The target is ribosome-binding factor A from an Oscillospiraceae bacterium: MPSHRTDRLNKDLRKEISAILTTMKDERLNTFLSVMRVEVTSDLSYAKVYVGSLKGGEQAKEACELLKKAGGYVRTELSKRLRIRKVPELTFLPDDSVDYYNKINAIIEGFKHE

The starting binder is a helical miniprotein of 86 residues: SLRERMRRIVEGVRRVVEEAAEKAARGEANDETLESLYYLLGFLKVVAKELGSPAYRELEKAQQSDDIGEVIAVLERAIEALERML

The two are predicted to dock like this:
């Protein structure tokens, strides 16, 4: 269970990384994406950043590969925005719950008999 | 289509929000309930931004709130606004 410090940092990272994505020049990064969840380690050194896409898991996966290459830029922007001494090392992962959510929506949309 | 996908997302969020509101009314909502709502706020923000909806600002503000009643109320208003656009 995360501590008060990790809970606050998780919220801040989620908000600021999402904002940073919107400023990037690549269309695969600046539209249709959101940071869905952030998991920061208790020592605040590492963070997993789960990225979801309105267009589905393929775009999310591609975006994560691009973000891996742009990680330094993202960490620099985070340092400026959060005014924290040490920005966690970021690992970007596609959020599979986008696909899971679509499965839920398909069931609901049909009002199916299951 | 992207519009149909957005509609499905909003409908799914509505159902989760309804469950969360029932849990809150029974005093059974917890940190996991609130975290699930923050998760869904992220998707609604993207939908709101794509549609040019003023709900984007309210959703962004709600993501910083620790008051589950406030988060639910914002989500309910945003869902209604987005459904009208879809």
């Amino acid at each position: 269970m995360p501590s008060h410090r990790t809970d606050r940092l998780n919220k801040d990272l989620r908000k600021e990384i999402s904002a940073i994505l919107t400023t990037m020049k690549d269309e695969r990064l600046n539209t249709f994406l959101s940071v869905m969840r952030v998991e920061v380690t208790s020592d605040l050194s590492y963070a997993k950043v789960y990225v979801g896409s309105l267009k589905g898991g393929e775009q999310a996966k591609e975006a994560c590969e691009l973000l891996k290459k742009a990680g330094g830029y993202v960490r620099t922007e985070l340092s400026k925005r959060l005014r924290i001494r040490k920005v966690p090392e970021l690992t970007f992962l596609p959020d599979d719950s986008v696909d899971y959510y679509n499965k839920i929506n398909a069931i609901i949309e049909g009002f199916k008999h299951e | 289509s992207l519009r149909e996908r957005m509609r499905r997302i909003v409908e799914g969020v509505r159902r989760v929000v309804e469950e969360a509101a029932e849990k809150a009314a029974r005093g059974e909502a917890n940190d996991e309930t609130l975290e699930s709502l923050y998760y869904l706020l992220g998707f609604l923000k993207v939908v709101a931004k794509e549609l040019g909806s003023p709900a984007y600002r309210e959703l962004e503000k709600a993501q910083q709130s620790d008051d589950i009643g406030e988060v639910i109320a914002v989500l309910e208003r945003a869902i209604e606004a987005l459904e009208r656009m879809l």

The site spans the target's helical K11, R14 and K15, strand residues S34 and M36, loop residues F32, L54 and D95, and the C-terminal helix around I108. The binder meets it mainly with its first two helices. All structures and effects here are computed, and none has been confirmed by experiment. Each mutant is compared with the parent, the best design so far, and residues belong to the binder unless assigned to the target.

With V16A+E19A+V46M, predicted binding goes up. On helix 1, V16 and E19 had no steady contacts, whereas the alanines meet target I108 and F111. On helix 2, M46 keeps the valine's contacts with target S34 and L54, gives up F32, and adds L33, M36, S53 and Y100. Smaller side chains may let helix 1 settle closer while methionine reaches farther, though their contributions cannot be separated. This mutant becomes the parent.

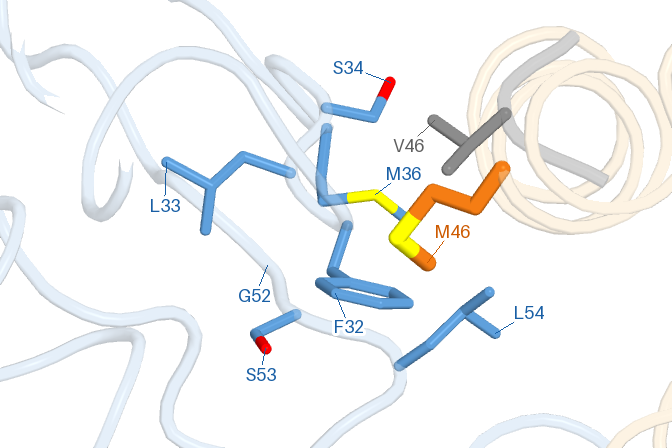
V46M beside target S34, M36 and L54, with the old side chain in gray, the new in orange and target residues in blue. Each close-up shows one of several predicted models, with close polar atoms joined by dashes; the description keeps to bonds found in a majority of the models.

The A16M+E35K+Y39I+M46Q mutant is predicted to associate far less readily than the parent. No reliable pose emerges, so explanations rest on the old contacts. E35K puts a positive charge where a salt bridge to target R14 stood, Y39I removes the hydroxyl that bonded to target D95, and M46Q makes a broadly packed side chain polar.

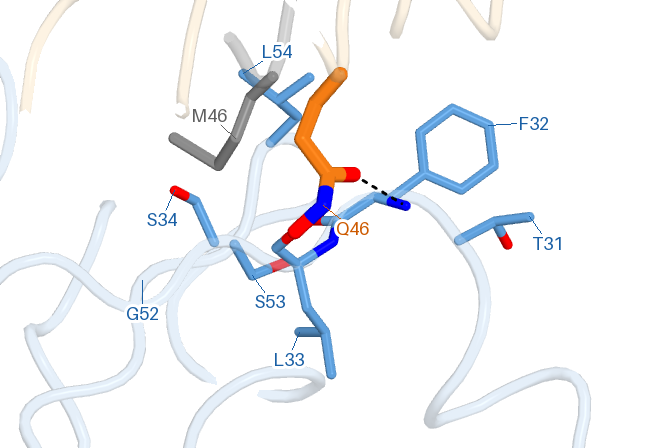
M46Q with target F32, S34 and L54.

V13L+A20L+K23L+S36Y seems, as modelled, to bind less strongly, and its placement is uncertain. In the parent, A20, K23 and S36 all touch target F111, and K23 also pairs with target E114. Larger residues at 20 and 36 could crowd that ring.

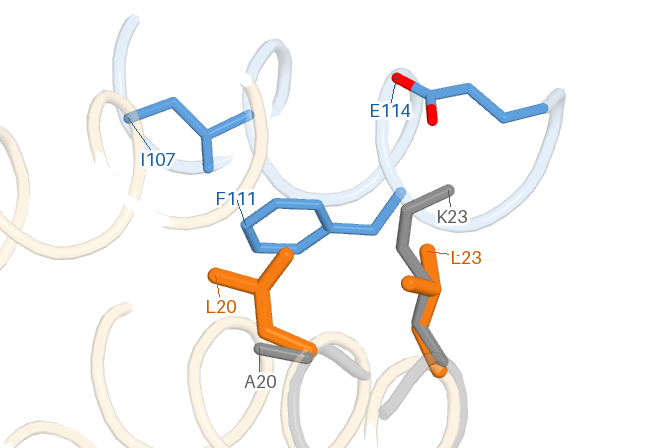
K23L and A20L near target F111 and E114, with the mutant overlaid on the parent's pose.

For A16F alone, expected binding goes down. Alanine touched only target I108, and phenylalanine adds I107 and F111, but K23 and S36 lose packing against the same target helix. The ring probably acts as a wedge, gaining contacts at its neighbors' expense.

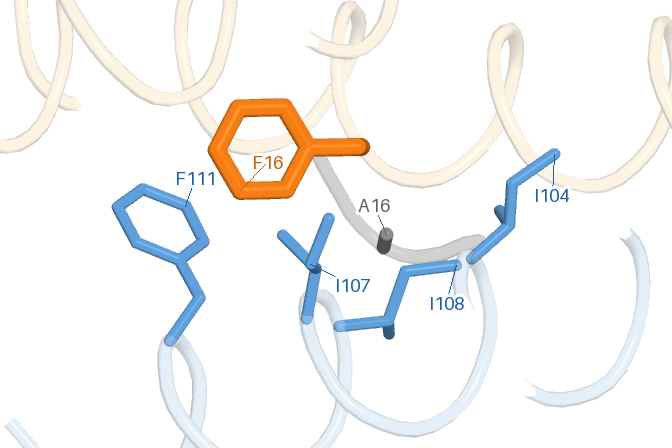
A16F among target I104, I107, I108 and F111.

The F43Y mutant is computed to associate about as readily as the parent. Either ring rests on target M36, Y100 and I104, and the hydroxyl finds no new partner. The K23 salt bridge to target E114 lapses at little apparent cost. The parent stays.

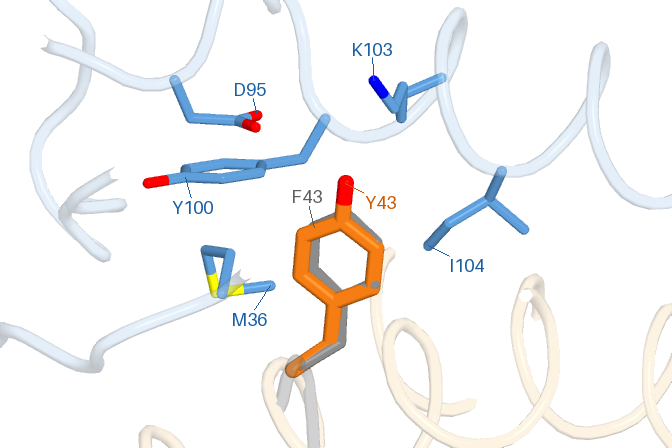
F43Y with target M36, Y100 and I104.

K23M+E35F+L40P appears in the prediction to bind less strongly, with no dependable pose. It removes the charges that paired with target E114 and R14. It also replaces the leucine against target I107 with a proline, which is likely to distort helix 2.

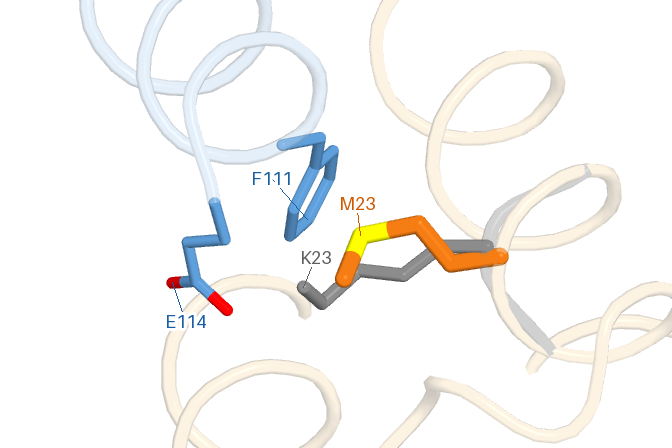
K23M near target F111 and E114, with the mutant superposed on the parent's pose.

With R15Y+A20P+E32S+F43N, predicted binding falls, and the complex is again poorly defined. Any relief from removing E32's charge near target E114 is evidently outweighed. Proline interrupts helix 1 beside target F111, and asparagine poorly suits the nonpolar patch of target M36, Y100 and I104.

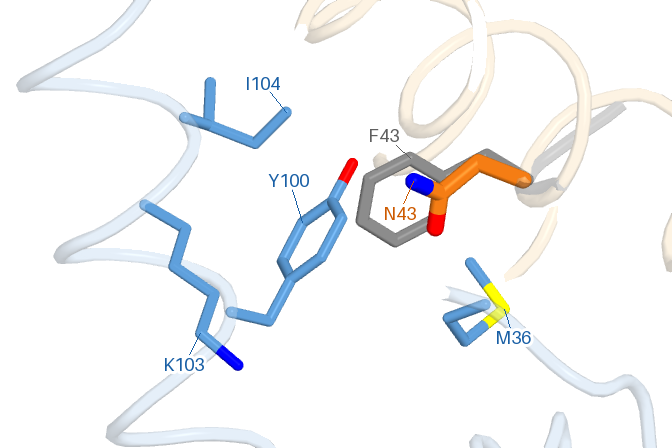
F43N with target M36, Y100 and I104.

L2F+R5F+L40M+M46F is expected to associate far less readily and cannot be placed with confidence. L2, R5 and M46 all contacted target L54, R5 through a hydrogen bond to its backbone. Three rigid rings may overfill this corner, and phenylalanine cannot make that bond.

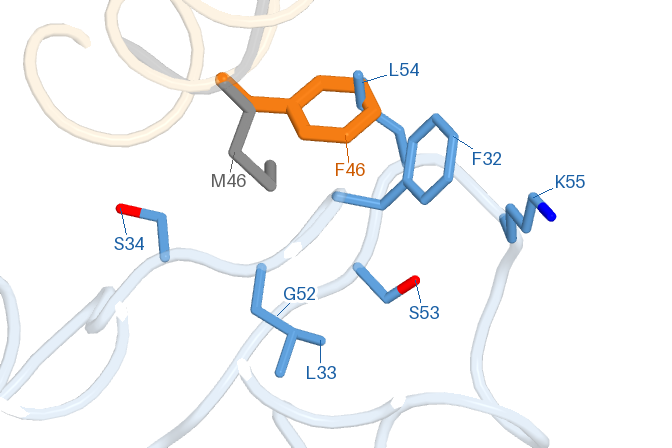
M46F near target F32, S34 and L54, with the mutant laid over the parent's pose.

A20G seems to bind more strongly in the model. Alanine lay against target F111, while glycine only grazes it, and L37 now reaches the ring from helix 2. Glycine usually costs helix stability, but removing the methyl may let F111 sit better between the binder's helices. A20G is carried forward.

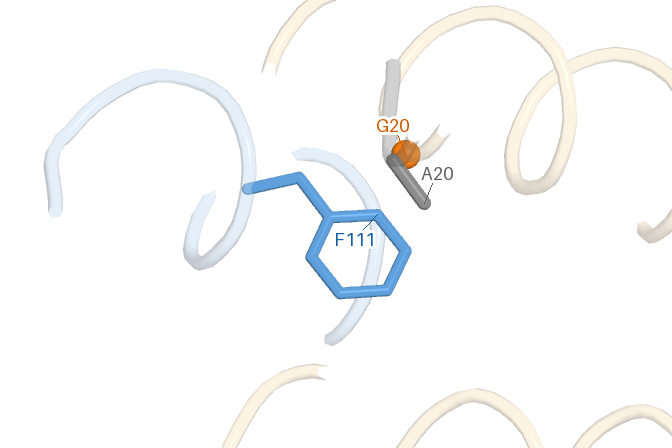
A20G beside target F111.

For G42F, computed binding drops sharply. Glycine lay lightly over target S34 and M36, and phenylalanine presses on both and on G52. Meanwhile the E35 salt bridge to target R14, the Y38 hydrogen bond to target K11 and the F43 contact with target M36 all vanish. The ring plausibly props helix 2 away from the strand.

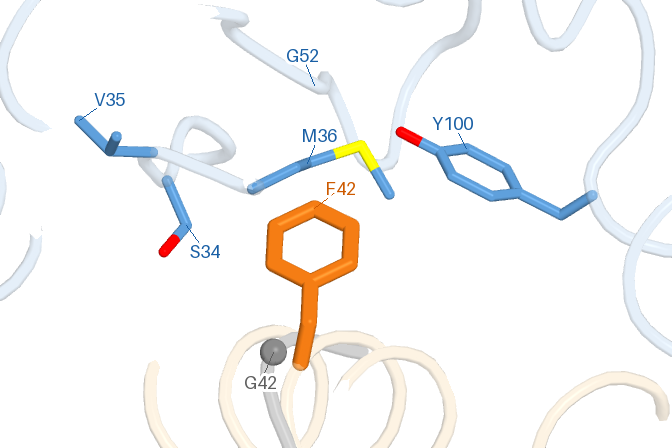
G42F with target S34, M36 and G52.

The L2A+M6P+R15Y+S36P mutant is predicted to associate less readily. A2 and P6 give up the hold on target F32 and L54, Y15 only brushes target I108, and P36 still touches target I107 and F111. New salt bridges to target K11 and K15 apparently cannot offset the lost packing and two helical prolines.

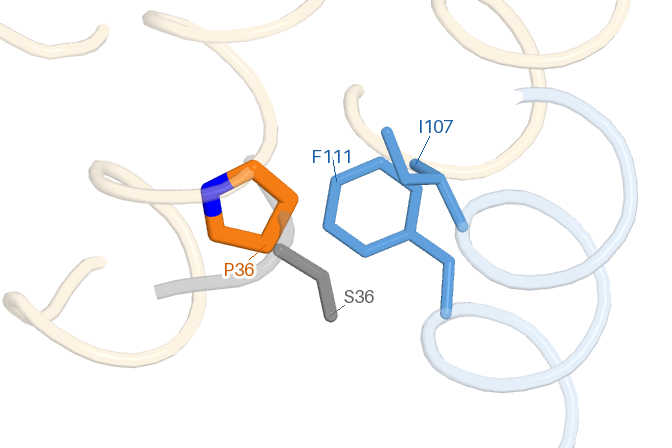
S36P beside target I107 and F111.

A19L+L37M+Q64R looks, by prediction, to bind less strongly. L19 extends from target F111 to I108 and K112, and M37 stays on F111, but K23 loses that ring. On helix 3, R64 pairs with target E16 while sitting close to the like charge of target K15. Either crowding or repulsion could be responsible.

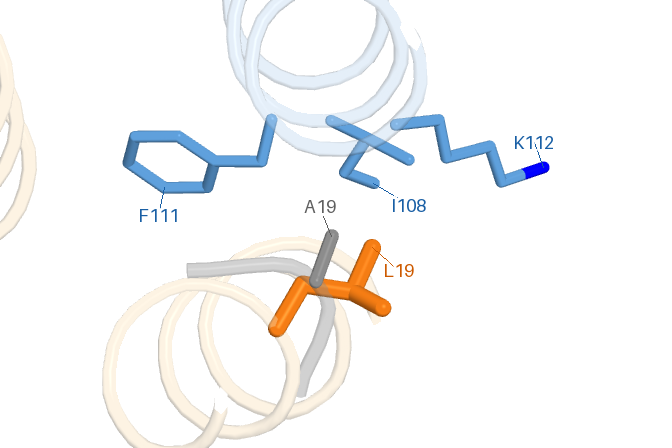
A19L with target I108, F111 and K112.

With S36D+L40M+K45R, modelled binding goes down. D36 keeps serine's contacts with target I107 and F111, and R45 gains hydrogen bonds to target S34 and the V35 backbone. M40, however, only skims target I107, where leucine sat firmly. That loosening is a possible cause, though it is not isolated.

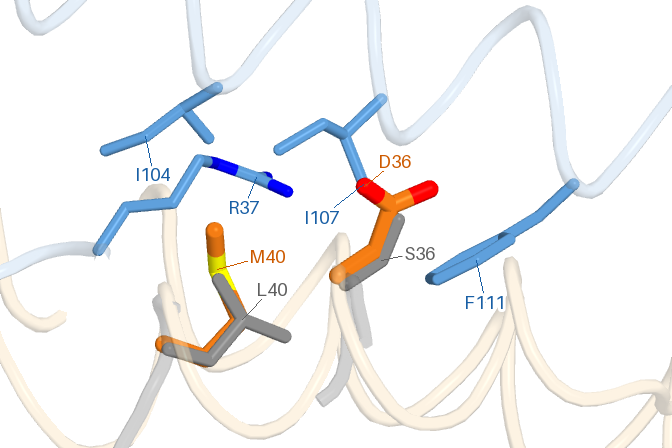
S36D and L40M with target I104, I107 and F111.

G42V+F43L+K49R+Q63L is predicted to associate far more readily. V42 sits on target M36, which glycine hardly reached, and L43 retains target M36, Y100 and I104. R49 settles on target T22, L63 stays peripheral, and Y39 gains target Y100. Valine may fill a gap too shallow for phenylalanine, but the credit belongs to the set, which becomes the parent.

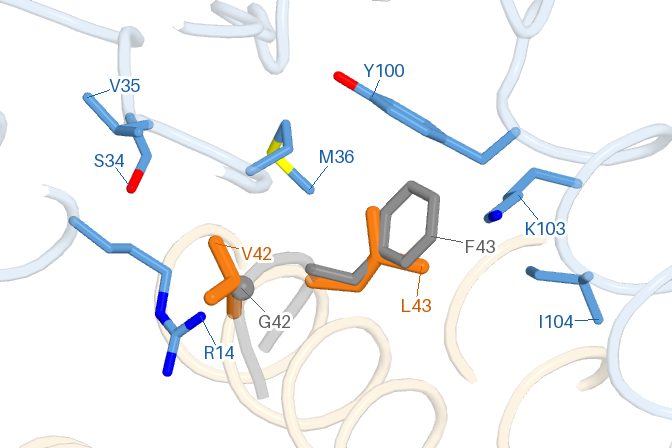
F43L and G42V with target M36, Y100 and I104.

I9H seems in the prediction to bind less strongly. Both side chains touch target Y100, but Y39 loses its packing on target D95 and E50 its packing on target L54. The flat, polar imidazole presumably suits the tyrosine's surroundings less well than isoleucine does.

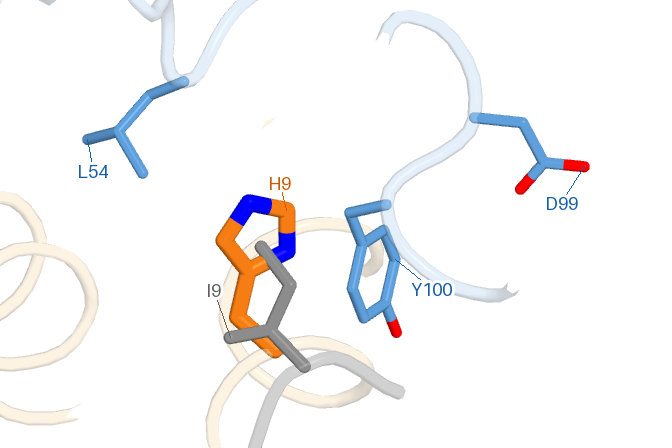
I9H near target L54, D99 and Y100.

For K23L+A24R+E28R+S36D, expected binding rises. L23 touches target E114 as well as F111, and loop residue R28 replaces a glutamate that faced E114 with like charge. R24 makes no steady contact, and D36 keeps serine's partners. Relief of repulsion is a reasonable explanation. K23L and S36D each appeared earlier in a losing mutant, so their effects depend on context or were masked there. All four substitutions are kept.

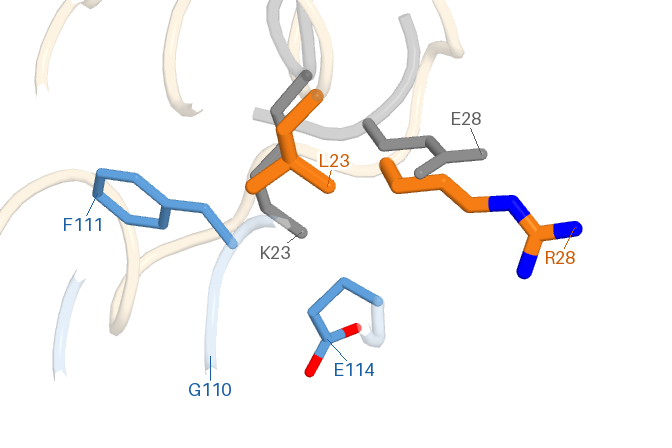
K23L and E28R with target F111 and E114.

The E50K mutant is computed to associate less readily. Lysine keeps the glutamate's contact with target F32 and adds L54, so the contacts do not explain the decline.

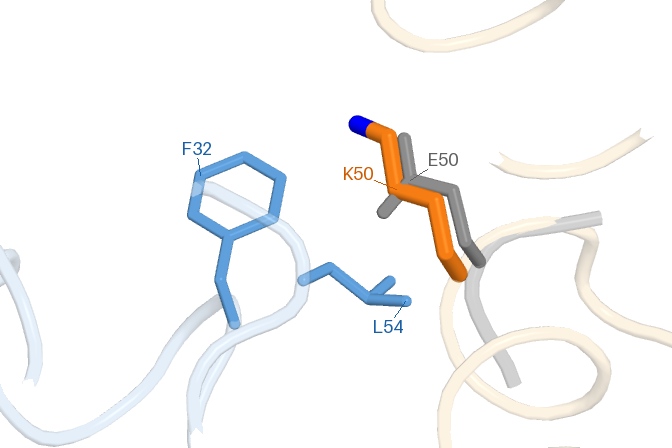
E50K beside target F32 and L54.

L2V+R15I+A16W+V42L appears, as modelled, to bind far less strongly, and the pose shifts. V2 loses target L54, and I15 loses arginine's hydrogen bond to target N105 and its packing on I108. W16 moves from target I108 to I104 and I107, while L42 reaches beyond target M36 to R14. Extra bulk at 16 and 42 may displace both helices, consistent with the single phenylalanine substitutions there.

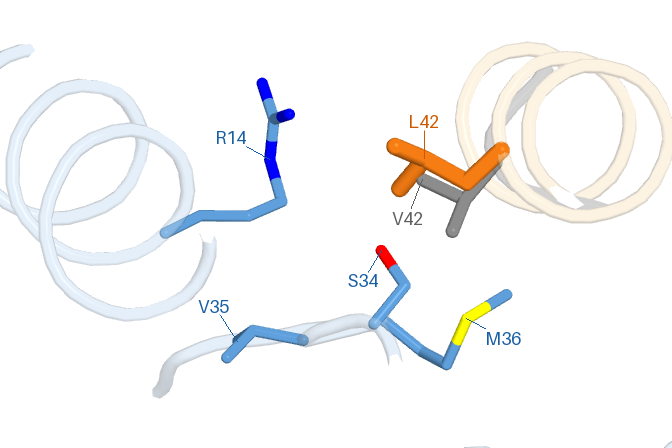
V42L with target R14, S34 and M36.

The best design is the parent formed by K23L+A24R+E28R+S36D, which has a confidently modelled interface and is predicted to bind far better than the start: SLRERMRRIVEGVRRAVEAGAELRARGRANDETLEDLYYLLVLLKMVARELGSPAYRELEKALQSDDIGEVIAVLERAIEALERML

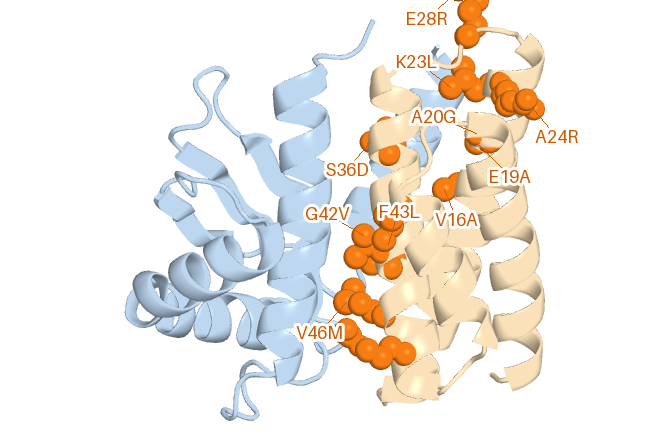
The final complex, with the target in pale blue, the binder in pale orange and side chains that differ from the start as orange spheres.

The predictions favor a close, largely nonpolar fit along the target's C-terminal helix. Target I108 and F111 are best met by small residues, A16, A19 and G20, with L23, L37 and L40 packing around F111 and I107. The target's M36, Y100 and L54 region favors moderate hydrophobic side chains: L2, M6, I9, V42, L43 and a flexible M46. Position 43 also tolerates phenylalanine or tyrosine.

The polar contacts to preserve are R5 with target D99 and the L54 backbone, R15 with target N105, Y38 with target K11, and Y39 with target D95. An acid at 66 pairs with target K11, glutamate is preferred to lysine at 50, and arginine at 28 suits the acidic target E114, although several of these preferences are never tested singly. The predictions argue against rings at 16 and 42, histidine at 9 and prolines within the helices. Above all, they disfavor added bulk that wins a local contact while loosening the rest of the interface.